Side-chain swaps in a minibinder against an HNH nuclease domain-containing protein

The target was an HNH nuclease domain-containing protein from Coriobacteriales, possibly just one domain of it.

Target sequence: MIVPRYDWELDALLREQRKRNGHDRAFYNSARWRRLRARVLAEFHGESQYELGLEPSRYVPAETVHHVMHVDEYPGWALSEFALDADGNLIRNLIPLSHAAHDIAHGRFGKNVRAQAALTDEMW

Starting binder sequence: NEDDYDFEIEVNGVKLKFYRSDSSDKRFRFIVVMIKAFIEMLENKEELSDEDVEEVKEQLQQAIDKLEKHFPDLSEDAELLLAMAEYELKQ

This is the structural model for those sequences.
């Protein structure tokens, strides 16, 4: 069974960095994130997960790894492949997405300035 | 807006209700929901390895500590949740 661990030290660190900087760019540029991102992309064979779920299913390269539990709201999940969602359910937290699929996720949250900024930082 | 926000959870058949007066901080609900999830995992600990049981217990203790530190004036239902959690830690 997968038991995801919320990282309370990372939570505190990222909240302080966001308070100081106004964004999460330091996290997304960090070696820890870039290594995890590369590992997750390899695990999913570099394939965007959104288009695989369409009918018909399509194989499209992933260009980013999206956080289901947004880093600005749940910083302690930021380096976790699995998380507990807002209802306490075990979920996969890190999802490879194409640029187009990431824009669709951006559009779903594009009316929220904070969420929009977080998605932009993910592509960097 | 100052509307009270209510949410509830159910743990082992017991319904626990939380009001906006308990906290409007989004972290309150998140921690409560984590505690519920860990209690439920420990109720089914025969489906966990010994290592996973110890991990869940450690994380449950951390969630309890965070709830008490950040929200020191807990309601009766929040205190009941913590009592249920502490029972599971002792099993």

All structures and binding outcomes described here were computed, not measured.

1. The first variant swapped the binder's isoleucine 31 to valine, valine 56 to phenylalanine and lysine 66 to leucine. Predicted affinity was far lower than for the starting design, which remained the baseline. Originally, Ile31 and Lys66 lay against the target's Trp8, and Val56 against its Val3. The variant could not be placed reliably, so crowding by the phenylalanine ring was only one possible cause.

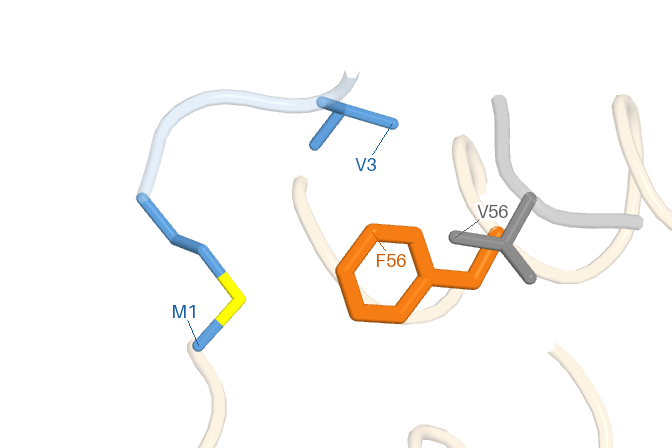
Valine 56 to phenylalanine near the target's Met1 and Val3, with the old side chain gray, the new one orange and target residues blue. Only one of the repeated predictions is pictured each time, with dashes for its possible hydrogen bonds; the description keeps to bonds found in a majority of the models.

2. Swapping alanine 37 to glycine, in the binder's first helix, was computed to be favorable and gave a new baseline. Both residues only grazed the target's Leu84 and Gly88, but losing the methyl group may have let the helix settle differently. The pose shifted: the binder's Phe30 traded the target's Trp77 for Trp8, Met41 reached Pro4, and Lys36 hydrogen-bonded to the Asp87 backbone. The binder's Lys26 lost a salt bridge, while its Arg27 moved away from the target's like-charged Arg15.

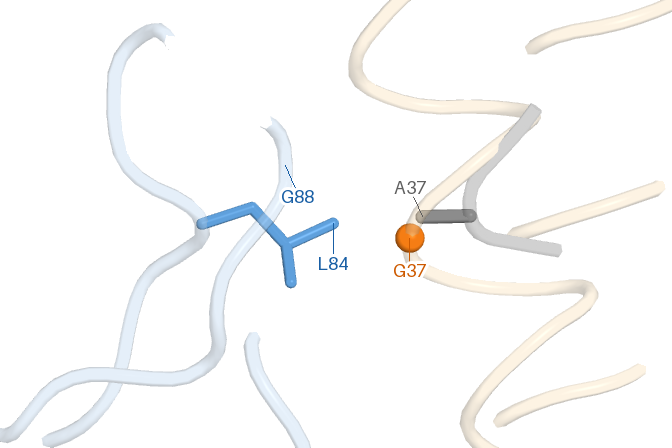
Alanine 37 to glycine beside the target's Leu84 and Gly88.

3. Glycine 37 went back to alanine, alongside aspartate 52 to glutamate and glutamate 58 to glutamine. This variant underperformed the baseline in silico and was dropped. Glu52 still met the target's Val3, and Gln58 only brushed its Arg5. Ala37 pressed on the target's Leu84, and the binder's Phe30 and Lys36 lost their recent gains, consistent with a preference for glycine at 37.

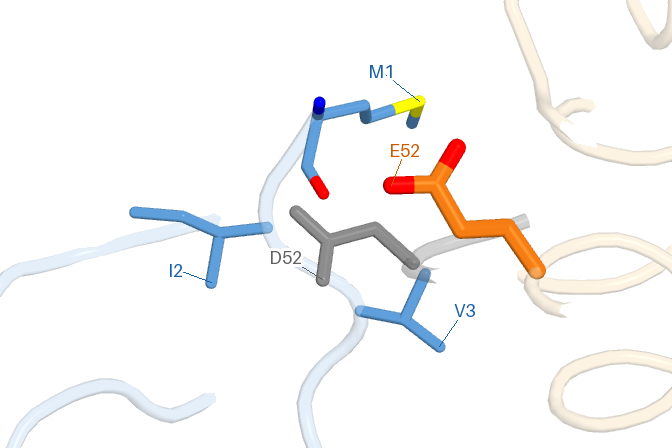
Aspartate 52 to glutamate near the target's Met1, Ile2 and Val3.

4. Phenylalanine 30 to methionine, methionine 41 to phenylalanine and glutamine 59 to aspartate were together predicted to be very harmful. In the baseline, Phe30 sat against the target's Tyr6, Trp8 and Tyr74, Met41 against its Pro4 and Leu90, and Gln59 along its Arg5, hydrogen-bonding to the Tyr6 backbone. Aspartate is shorter and lacks glutamine's hydrogen-bond donor, but no dependable pose emerged to test that explanation.

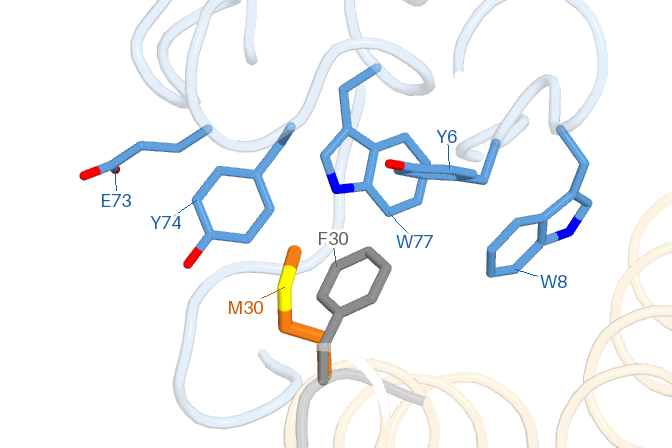
Phenylalanine 30 to methionine, overlaid on the baseline pose near the target's Tyr6, Trp8, Tyr74 and Trp77.

5. With methionine 34 to asparagine as the only swap, predicted affinity was far lower. Met34, in the first helix, had rested against the target's Tyr6 and Trp8, whereas the variant found no convincing binding position. A short polar amide was probably a poor substitute for a hydrophobic chain between these aromatic rings.

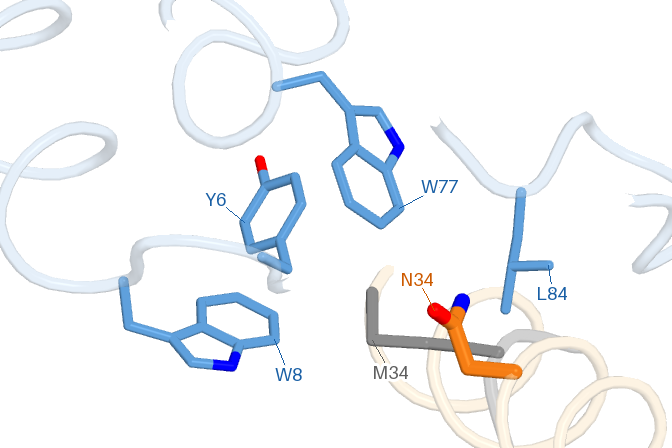
Methionine 34 to asparagine among the target's Tyr6, Trp8, Trp77 and Leu84.

6. Arginine 20 to glycine, valine 33 to threonine, methionine 41 to leucine and glutamine 62 to asparagine were jointly predicted to be harmless, and the baseline stood. Thr33 kept the contact with the target's Asp87, and Leu41 those with its Pro4 and Leu90, plausibly because each resembled the residue it replaced. Binder position 20 lay in a loop without steady target contact, and 62 only skimmed the target.

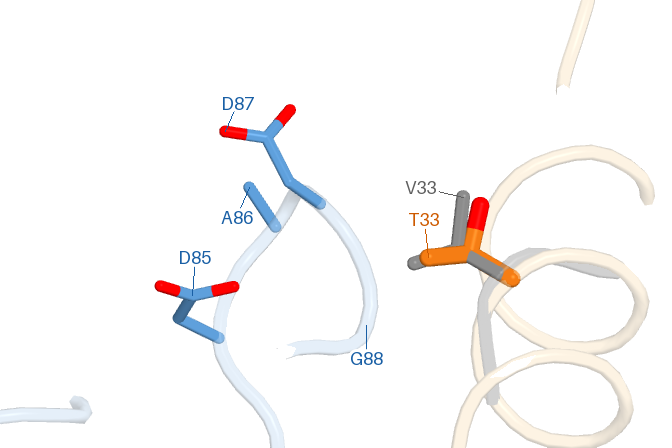
Valine 33 to threonine beside the target's Asp85 through Gly88.

7. The next variant combined methionine 34 to asparagine, methionine 41 to tyrosine, glutamine 59 to leucine and lysine 66 to methionine. It was computed to be strongly unfavorable and yielded no trustworthy pose. Leucine could not supply Gln59's hydrogen bond to the target, but Asn34 had caused a similar drop alone, so little could be learned about the other swaps.

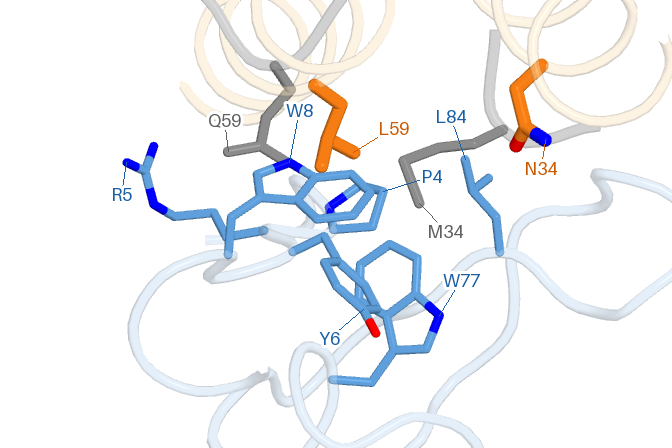
Glutamine 59 to leucine and methionine 34 to asparagine, overlaid on the baseline pose near the target's Arg5, Tyr6 and Trp8.

8. Swapping leucine 48 to asparagine, glutamate 58 to asparagine and glutamine 59 to valine gave much lower predicted affinity. Binder loop residue 48 moved from the target's Ile2 to Met1, and Asn58 gained a hydrogen bond to its Arg5. Val59 still touched that arginine but made no bond to the target's Tyr6 backbone, a loss that may have outweighed the gain. The binder's Asp52 also left the target's Val3 for Met1.

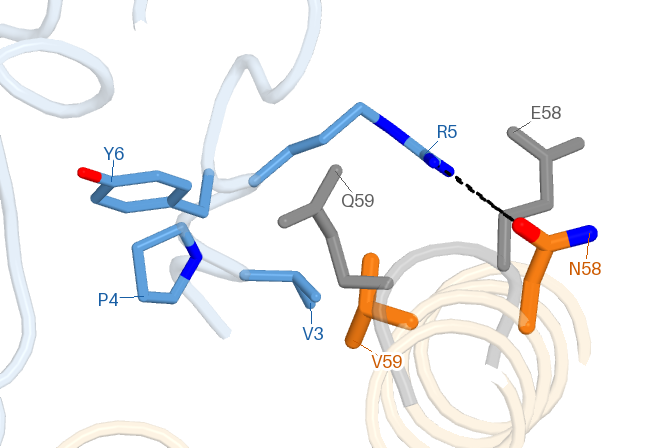
Glutamine 59 to valine and glutamate 58 to asparagine along the target's Val3 through Tyr6.

9. A variant carrying methionine 34 to leucine, glutamate 55 to arginine, glutamine 59 to arginine and lysine 66 to leucine underperformed badly in silico. Glu55 had touched the target's Val3, and Gln59 its Arg5 and Tyr6. New positive charges near that arginine could have repelled it, although the pose was too uncertain to confirm this or to judge either leucine.

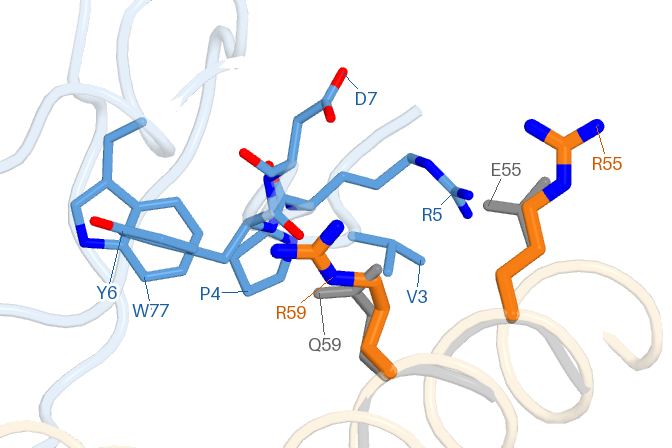
Glutamine 59 to arginine and glutamate 55 to arginine, overlaid on the baseline pose near the target's Val3 through Asp7.

10. Arginine 20 to glycine, phenylalanine 30 to leucine, glutamate 40 to arginine and isoleucine 64 to valine were together predicted to be helpful, and all entered the baseline. Leu30 retained the target's Tyr6 and Tyr74 but released Trp8, while the binder's Val33 gained Ala86 and its Met34 gained Leu84. Glu40 had grazed the target's Gly88, but Arg40, like Gly20 and Val64, had no steady partner. A smaller residue at 30 may have improved the fit, though no swap was isolated.

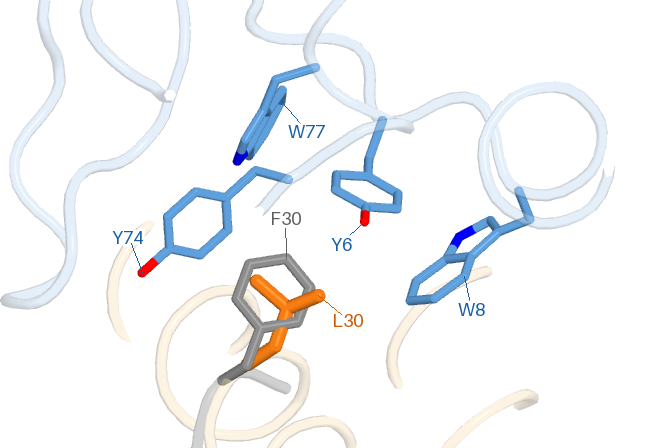
Phenylalanine 30 to leucine among the target's Tyr6, Trp8, Tyr74 and Trp77.

11. Predicted affinity after swapping glycine 37 to asparagine, aspartate 52 to glutamate and valine 56 to serine was far lower. Glu52 added a hydrogen bond to the target's Met1 backbone, but Ser56 nearly lost its Val3. Asn37 leaned on the target's Leu84, which the binder's Phe38 no longer reached. Both added bulk at 37 and lost hydrophobic surface at 56 were plausible causes.

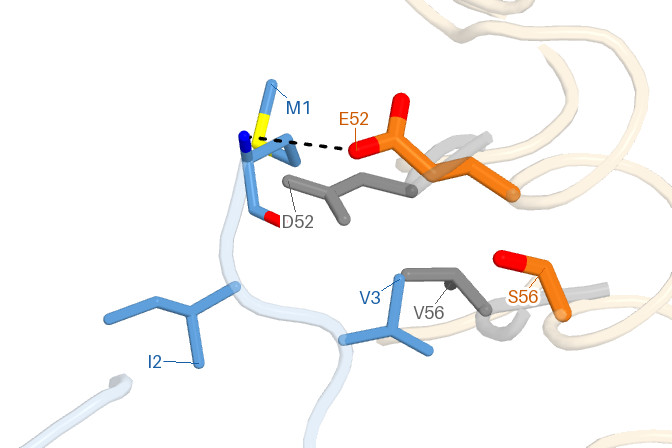
Aspartate 52 to glutamate and valine 56 to serine near the target's Met1, Ile2 and Val3.

12. Valine 56 to isoleucine, in the binder's second helix, left predicted affinity about the same and was not adopted. Both branched hydrophobic side chains rested on the target's Val3, so the extra carbon apparently added little.

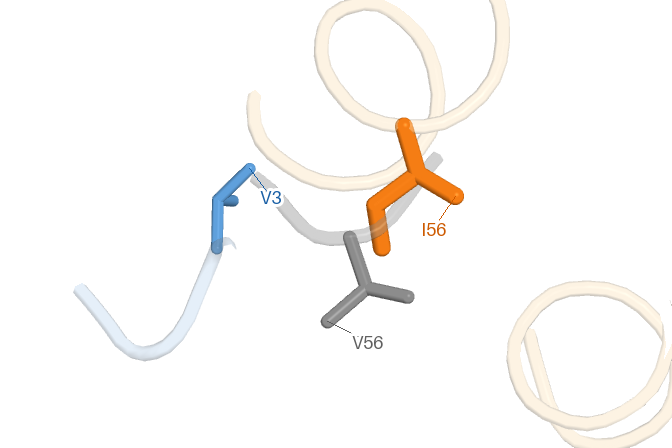
Valine 56 to isoleucine facing the target's Val3.

13. Methionine 34 to arginine, lysine 36 to phenylalanine, aspartate 52 to serine and lysine 66 to arginine were computed to be highly unfavorable as a set. Arg34 kept Met34's contacts with the target's Tyr6, Trp8, Trp77 and Leu84 and even hydrogen-bonded to Tyr6, but burying a charge there was probably costly. Phe36 gave up the bond to the target's Asp87 backbone, Ser52 scarcely reached its Val3, and Arg66 stayed on its Trp8.

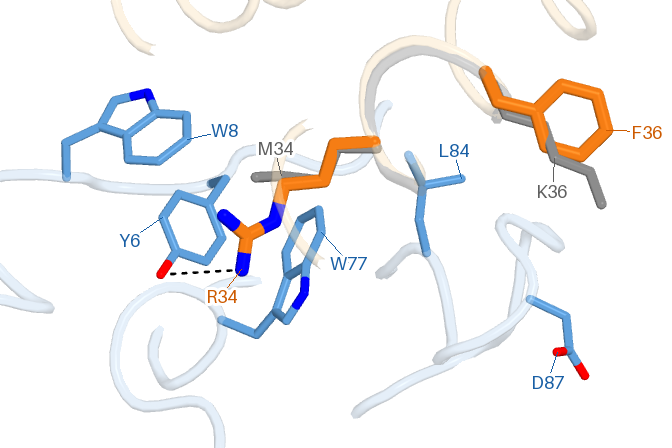
Methionine 34 to arginine and lysine 36 to phenylalanine near the target's Tyr6, Trp8, Trp77, Leu84 and Asp87.

14. The variant with methionine 34 to valine, lysine 36 to phenylalanine, glutamate 51 to arginine and glutamate 55 to serine underperformed by a wide margin in silico. Val34 reached only the target's Tyr6, suggesting it was too short for the hydrophobic cluster. Ser55 replaced a salt bridge to the target's Arg5 with a hydrogen bond. Phe36 lay against the target's Asp87 and Gly88 without Lys36's backbone bond, and Arg51 lost a faint contact with its Met1.

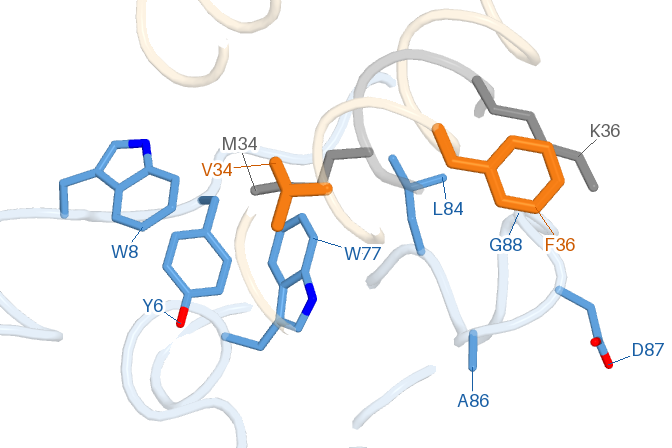
Methionine 34 to valine and lysine 36 to phenylalanine near the target's Tyr6, Trp8, Trp77, Leu84 and Asp87.

15. On its own, valine 33 to threonine was predicted to be harmless, and the baseline kept valine. The similarly shaped threonine still met the target's Ala86, suggesting room for a hydroxyl beside this loop.

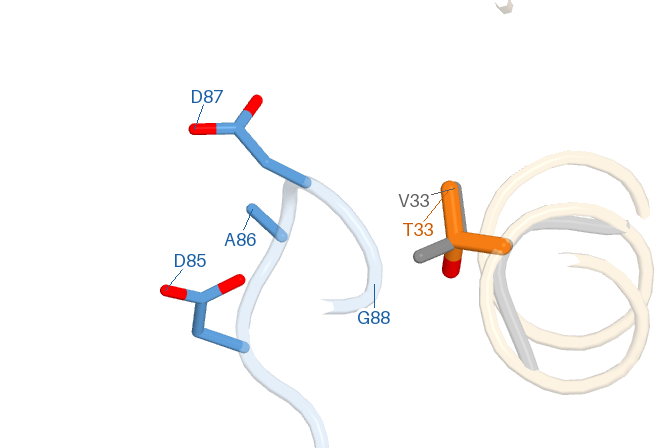
Valine 33 to threonine against the target's loop around Ala86 and Asp87.

16. Lysine 36 to alanine made no clear difference to predicted affinity, so lysine stayed. The hydrogen bond to the target's Asp87 backbone disappeared, but the binder's Arg40 bonded to the backbones of Asp87 and Gly88, perhaps compensating.

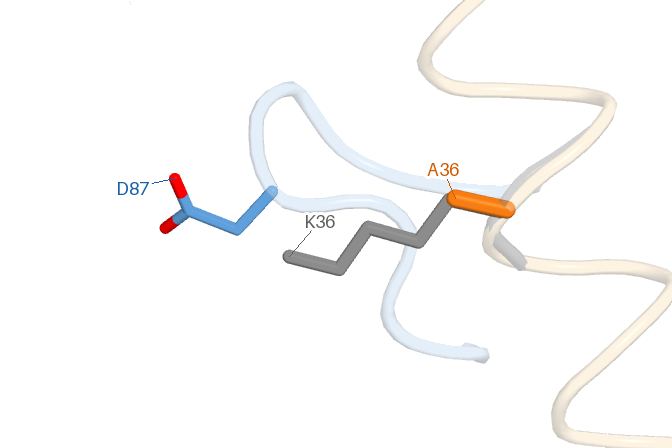
Lysine 36 to alanine near the target's Asp87.

17. Together, isoleucine 31 to arginine, phenylalanine 38 to tryptophan and methionine 41 to isoleucine were predicted to be severely harmful. Arg31 still touched the target's Trp8, though it brought a charge to a hydrophobic contact. Trp38 kept the target's Leu84 but lost Pro4, and Ile41 lost both Pro4 and Leu90. The bulkier ring and the branch near the backbone may have spoiled the fit around that proline.

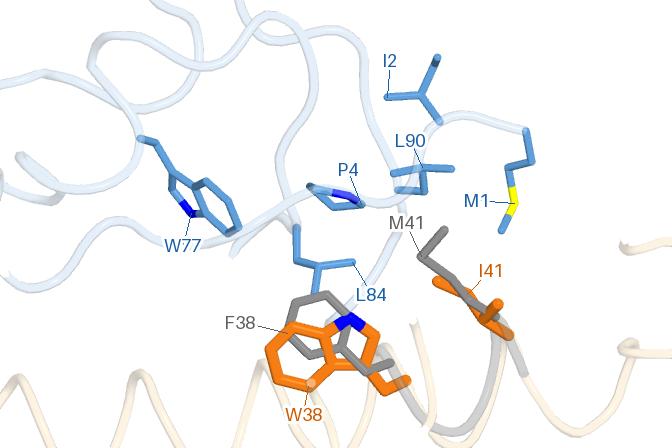
Phenylalanine 38 to tryptophan and methionine 41 to isoleucine near the target's Pro4, Leu84 and Leu90.

18. Valine 14 to lysine, methionine 34 to isoleucine and lysine 66 to tyrosine together outperformed the baseline in silico and were kept. Binder position 14, on a strand, had no steady target contact before or after. Ile34 preserved the contacts with the target's Tyr6, Trp8, Trp77 and Leu84, and Tyr66 took over from lysine against Trp8. Unchanged partners left the gain unexplained, though a stiffer hydrophobic side chain at 34 or a ring against tryptophan could have helped.

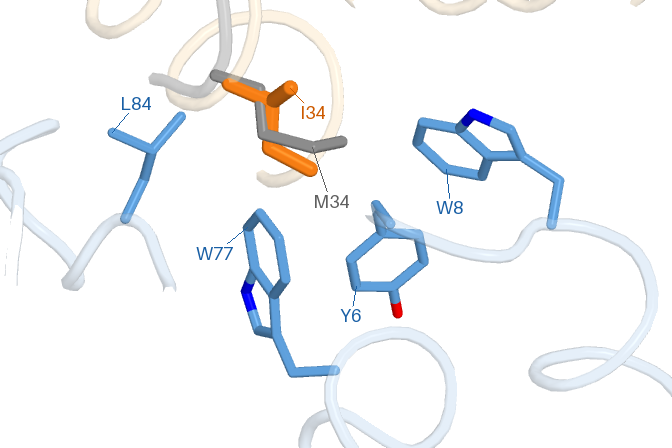
Methionine 34 to isoleucine among the target's Tyr6, Trp8, Trp77 and Leu84.

This last variant was the best overall, with a confidently modelled interface and far higher predicted affinity than the start. It carried Lys14, Gly20, Leu30, Ile34, Gly37, Arg40, Val64 and Tyr66.

Final binder sequence: NEDDYDFEIEVNGKKLKFYGSDSSDKRFRLIVVIIKGFIRMLENKEELSDEDVEEVKEQLQQAVDYLEKHFPDLSEDAELLLAMAEYELKQ

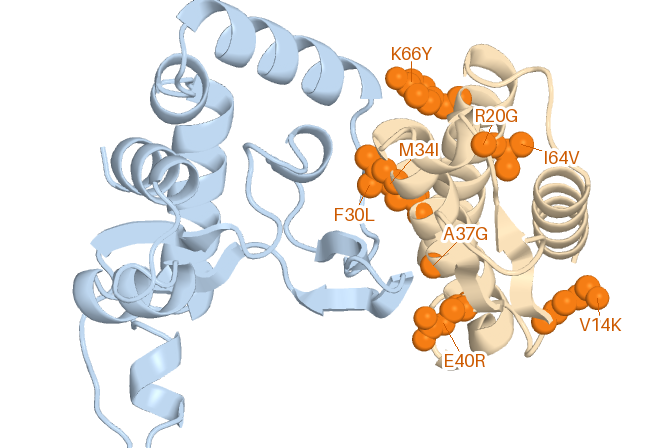
The final complex, with the target pale blue, the binder pale orange and side chains that differ from the start as orange spheres.

The predictions favored a hydrophobic first helix centered on isoleucine or methionine at binder position 34, facing the target's Tyr6, Trp8, Trp77 and Leu84. Around it, the binder's Leu30 met the target's Tyr6 and Tyr74, Ile31 and Tyr66 met Trp8, and Phe38 and Met41 met Pro4, with leucine apparently tolerated at 41. Glycine was preferred at 37. The binder's Lys36 and Arg40 offered hydrogen bonds to the target's Asp87 backbone, though the lysine was dispensable.

On the second helix, the predictions favored valine or isoleucine at 56 against the target's Val3, glutamate at 55 paired with its Arg5, and glutamine at 59 bonded to its Tyr6 backbone. The clearest thing to avoid was a short polar residue at 34. On the weaker evidence of combined swaps, the predictions also disfavored arginine or valine at 34, any side chain at 37, large rings at 41 or 56, positive charge near the target's Arg5, and every replacement tried for the binder's Gln59.